User: The target is the bacterial addiction module toxin RelE: MRPKGKPVDWIGSSREDLKFFPDEVQQAFGFGLCRVQLGELPPSAKPLKGNLGGVYELRERYEGNAYRVVYIAKLKEKIYVLHCFQKKSKSGIAVPPKEMDLIVQRLKLAIVDSKGATP

The starting nanobody, numbered sequentially along its chain, is: QVQLQESGGGLVQAGGSLRLSCAVSGSSFRIKSPDWYRQAPGKQRELVASLFNPNITIYADSVKGRFTITRDNAKNTVYLQMNSLKPEDTAVYYCHANFSPRGNYGDEYHYWGQGTQVTVSS

Nothing here is measured; all structures and effects on binding are model predictions.

The first step mutates the binder from N to L at position 55, I to P at 58 and Y to I at 105. What happens?

Expert: The variant is inferior by the score, so the starting design remains the parent. No reliable pose emerges. In the parent's CDR2, N55 hydrogen-bonds to the backbone of target N51, and I58 packs against target K108 and I111. Leucine's side chain cannot form that bond, and proline may distort the backbone.

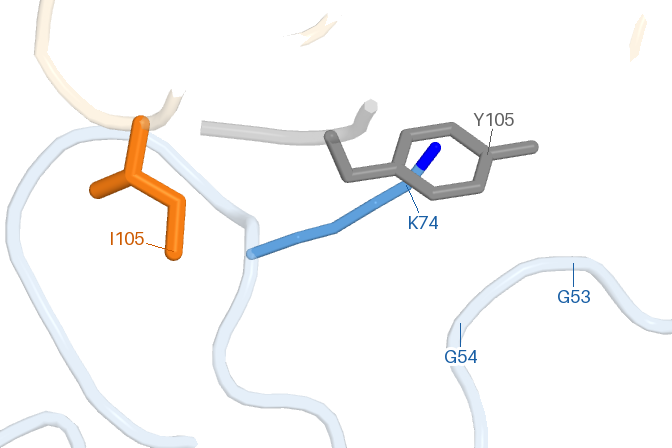
Y to I at 105, overlaid on the parent's pose near target G53, G54 and K74, with the old side chain gray, the new orange and target residues blue. Only one of the repeated predictions is pictured each time, with dashes for its possible hydrogen bonds; the discussion ignores those that don't recur across predictions.

User: What about F to V at 52 and Y to L at 105?

Expert: Predicted affinity falls, and the binding mode is uncertain. Binder F52 lies against target I72, K74, L75 and I111, a patch valine may be too small to cover. Y105, in CDR3, has no steady contact to lose.

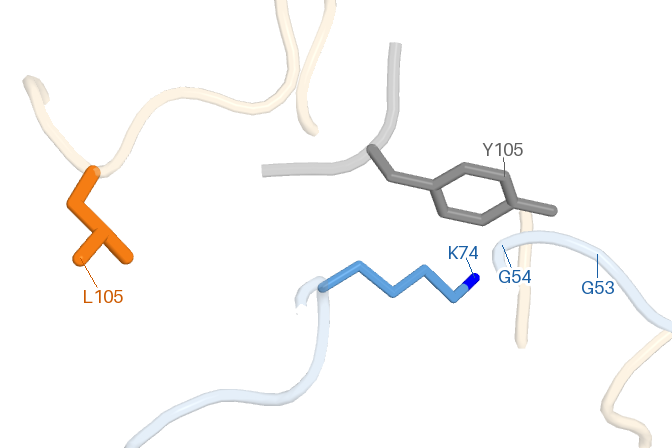
Y to L at 105, overlaid on the parent's pose near target G53, G54 and K74.

User: Next is S to N at 50, I to H at 56 and Y to K at 105.

Expert: This is predicted to destabilize the complex, with no dependable pose. The parent's S50 touches target K115, and its I56 touches target L107. Polar histidine may suit that leucine poorly, though any of the mutations could be responsible.

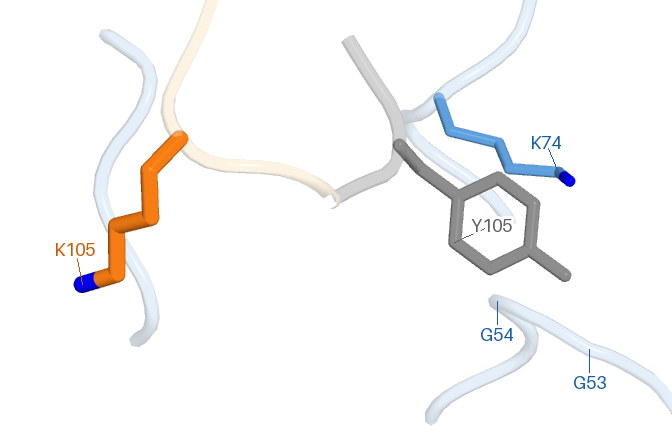
Y to K at 105, overlaid on the parent's pose near target G53, G54 and K74.

User: And N to S at 53 with Y to E at 105?

Expert: Predicted affinity rises sharply, making this the parent. Binder N53 bonds to the backbone of target L52; S53 keeps that bond, adds one to the N51 backbone and packs on L52. Binder F52 gains target G53, and P54 gains N51, while N55 loses its bond there. The shorter serine may let the loops nestle closer. E105 makes no steady contact, so its share is unclear.

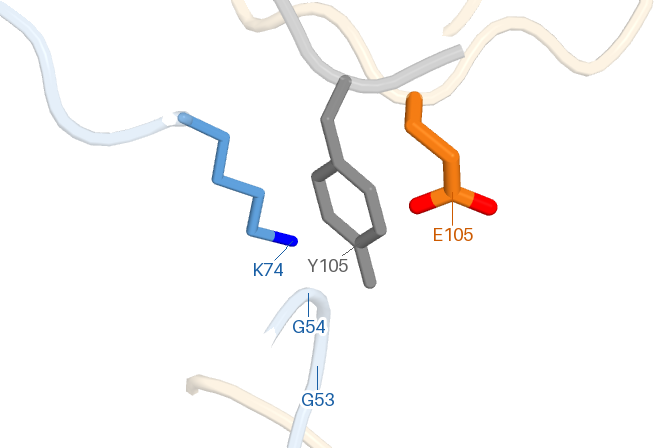
Y to E at 105, near target G53, G54 and K74.

User: How does F to M at 52 with N to Y at 55 fare?

Expert: It is far inferior by the score and cannot be placed confidently. Flexible methionine replaces the flat ring, and bulky tyrosine replaces an asparagine now bonded to the backbone of target G50. Either could upset the fit.

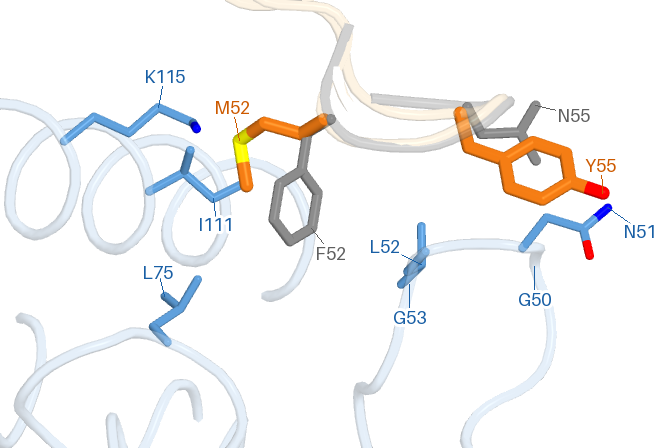
F to M at 52 and N to Y at 55, overlaid on the parent's pose near target N51, L75 and I111.

User: Then S to D at 50, F to N at 52 and P to D at 54?

Expert: Predicted affinity drops steeply, leaving no trustworthy pose. Asparagine is probably a poor match for the hydrophobic patch under binder F52, and losing proline may loosen CDR2 beside target N51.

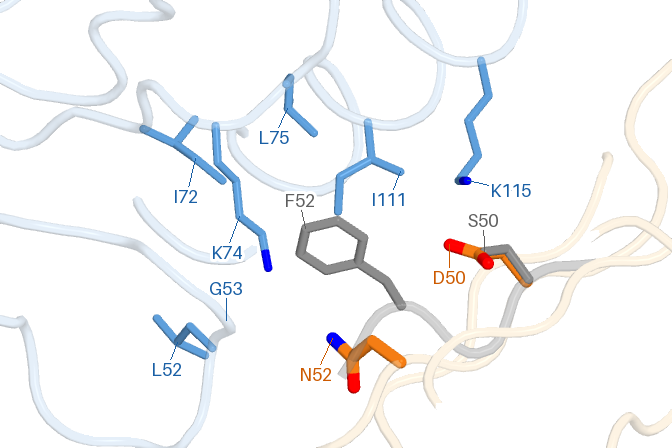
F to N at 52 and S to D at 50, overlaid on the parent's pose near target L75, I111 and K115.

User: What comes of S to E at 33 and I to V at 58?

Expert: The pair is predicted to stabilize the complex and becomes the parent. In CDR1, S33 has no steady partner, whereas E33 forms salt bridges with target K74 and K115, a plausible source of the gain. V58 keeps isoleucine's contacts with target K108 and I111. Framework Y37 gains a bond to the K115 backbone, while binder I56 loses touch with K108.

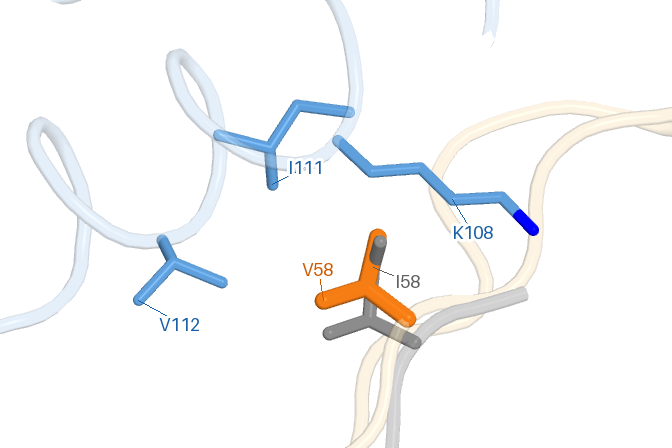
I to V at 58, beside target K108, I111 and V112.

User: Now E to V at 33 and F to L at 52?

Expert: By the score this is much inferior, and its pose is unresolved. Valine cannot form salt bridges with the target lysines, and leucine preserves hydrophobicity without the ring's broad face. Both losses may matter.

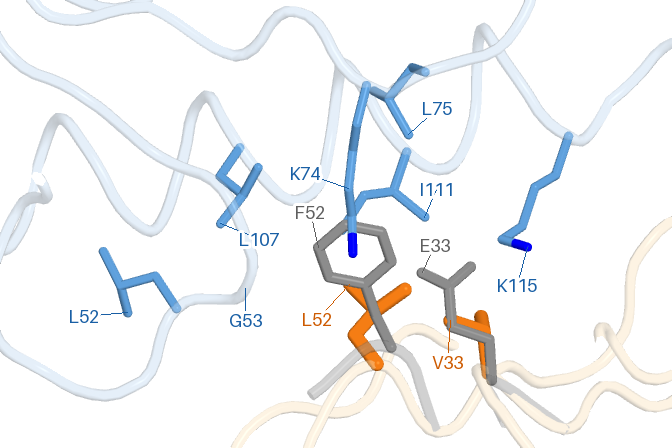
F to L at 52 and E to V at 33, overlaid on the parent's pose near target K74, L75 and K115.

User: How about F to W at 52 and I to M at 56?

Expert: Predicted affinity falls. Binder W52 retains phenylalanine's contacts, reaches target K115 and bonds to the L52 and G53 backbone. Binder M56 keeps target V104 and L107 but trades L52 for K108. These contacts do not explain the decline.

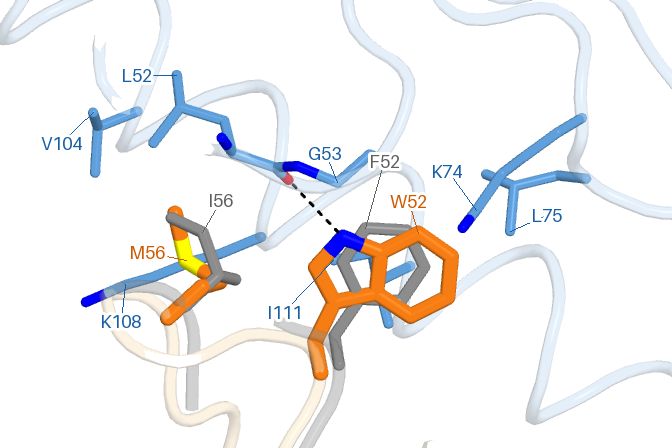
F to W at 52 and I to M at 56, near target L52, G53, V104 and I111.

User: What of N to V at 55, I to V at 56 and T to I at 57?

Expert: This variant is superior by the score and takes over as parent. Binder V55 stays against target N51 but gives up the G50 bond. V56 keeps target L52 and L107, exchanging V104 for K108. Position 57 only grazes K108, before and after. Compact hydrophobic side chains may fit well here, but no mutation can be credited alone.

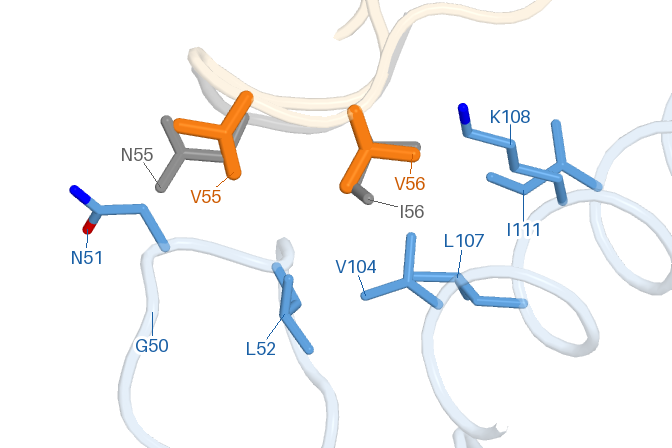
I to V at 56 and N to V at 55, near target N51, L52, L107 and K108.

User: Next, S to E at 53 and V to L at 58?

Expert: They are predicted to destabilize the complex severely, and no convincing pose remains. Glutamate may be too large where serine bonds to the backbone of target N51, and leucine may sit awkwardly against target K108 and I111.

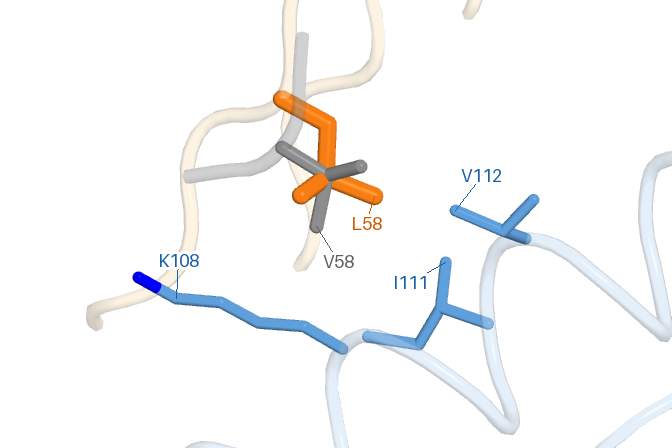
V to L at 58, beside target K108, I111 and V112.

User: And S to D at 50 with P to Q at 54?

Expert: Predicted affinity falls a long way. Binder D50 adds a salt bridge to target K115, and V55 gains target L52, but binder D35 stops packing on K115. Q54, like proline, only brushes target N51. A second acid may compete with D35, or the loop may need its proline.

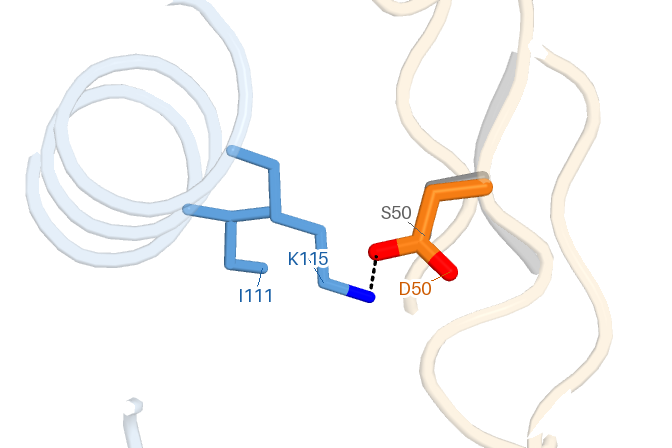
S to D at 50, beside target I111 and K115.

User: What about S to E at 50 with P to I at 54?

Expert: The result is far inferior by the score. Binder E50 pairs with target K115 and I54 packs on target N51, but D35 again loses its K115 packing, and S53 loses its packing on target L52. The new contacts may come at the expense of better ones.

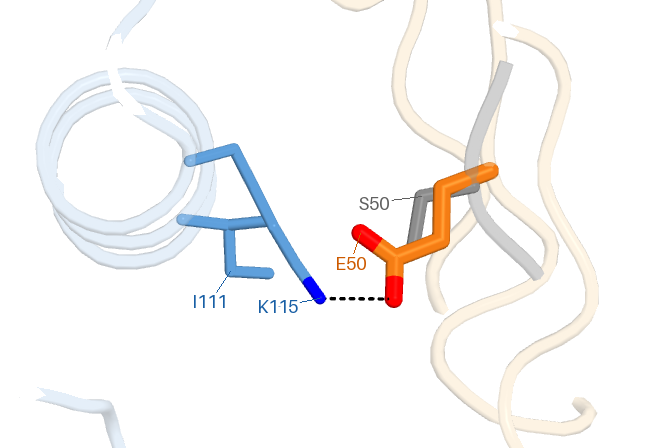
S to E at 50, beside target I111 and K115.

User: Then F to Q at 52 and I to N at 57?

Expert: A large destabilization is predicted. Binder Q52 bonds to the backbone of target G53 and still touches I111, but loses I72, K74 and L75. N57 remains marginal to the interface, so the lost ring packing is the likelier cause.

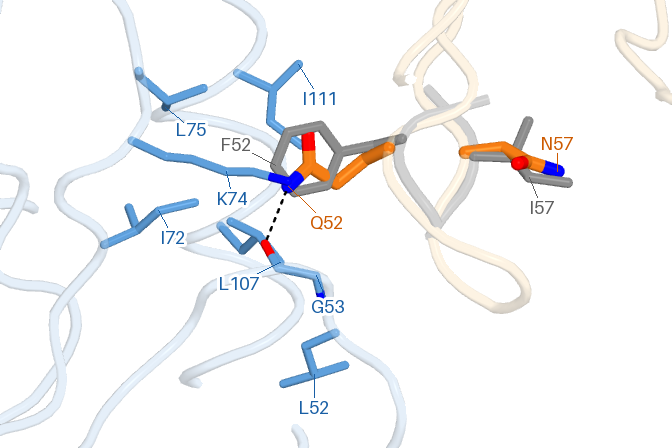
F to Q at 52 and I to N at 57, near target G53, I72, L75 and I111.

User: How does S to E at 50 do with V to M at 58?

Expert: Predicted affinity declines sharply, without a credible pose. Both side chains grow, which may crowd the target helix where the parent touches K108, I111 and K115.

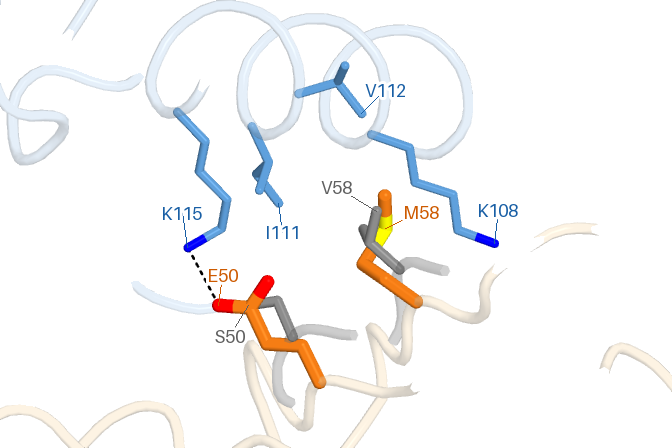
V to M at 58 and S to E at 50, near target K108, I111 and K115.

User: And E to D at 33 with P to H at 54?

Expert: This is greatly inferior by the score. Binder D33 keeps the parent's salt bridge, by now only to target K74, while H54 makes no steady contact. S53 gains a bond to the backbone of target G53, but F52, V55 and V56 lose target G53, N51 and L52 respectively, suggesting that CDR2 shifts.

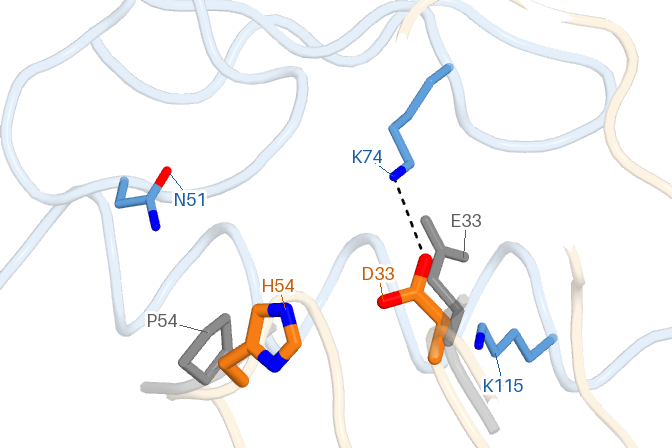
E to D at 33 and P to H at 54, near target N51, K74 and K115.

User: Which design is best overall, and what does this target want?

Expert: The best is the parent from step ten, far superior to the start by the score and with a confidently predicted interface. It carries E33, S53, V55, V56, I57, V58 and E105: QVQLQESGGGLVQAGGSLRLSCAVSGSSFRIKEPDWYRQAPGKQRELVASLFSPVVIVYADSVKGRFTITRDNAKNTVYLQMNSLKPEDTAVYYCHANFSPRGNEGDEYHYWGQGTQVTVSS

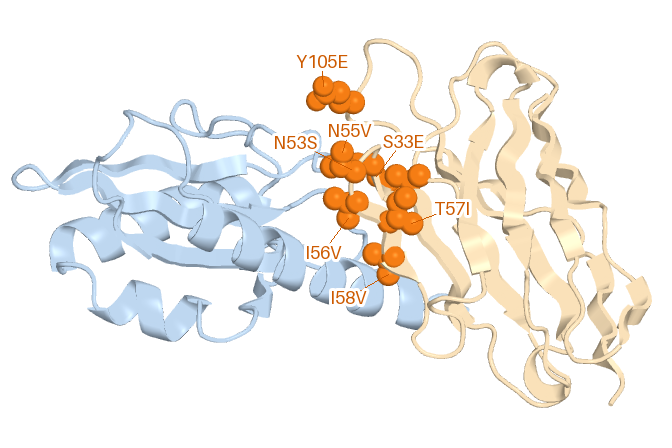
The whole final complex, with the target pale blue, the binder pale orange and side chains that differ from the start as orange spheres.

The predictions favor an interface carried mainly by CDR2. Binder F52 covers target G53, I72, K74, L75 and I111, and every variant replacing it scores lower. Small S53 bonds to the backbone of the target loop, with P54 retained beside it. Compact valines suit binder position 55 against target N51, 56 against L52, L107 and K108, and 58 against K108 and I111.

Around that core, binder E33 and D35 pair with target K74 and K115 respectively. Binder Y37 bonds to the K115 backbone, while L47 and small, neutral S50 pack against that lysine.

The predictions argue against an acid at binder position 50, even one forming a salt bridge, against replacing F52 or P54, and against leucine, methionine or proline at 58. Because mutations always come in groups, each preference is an inference.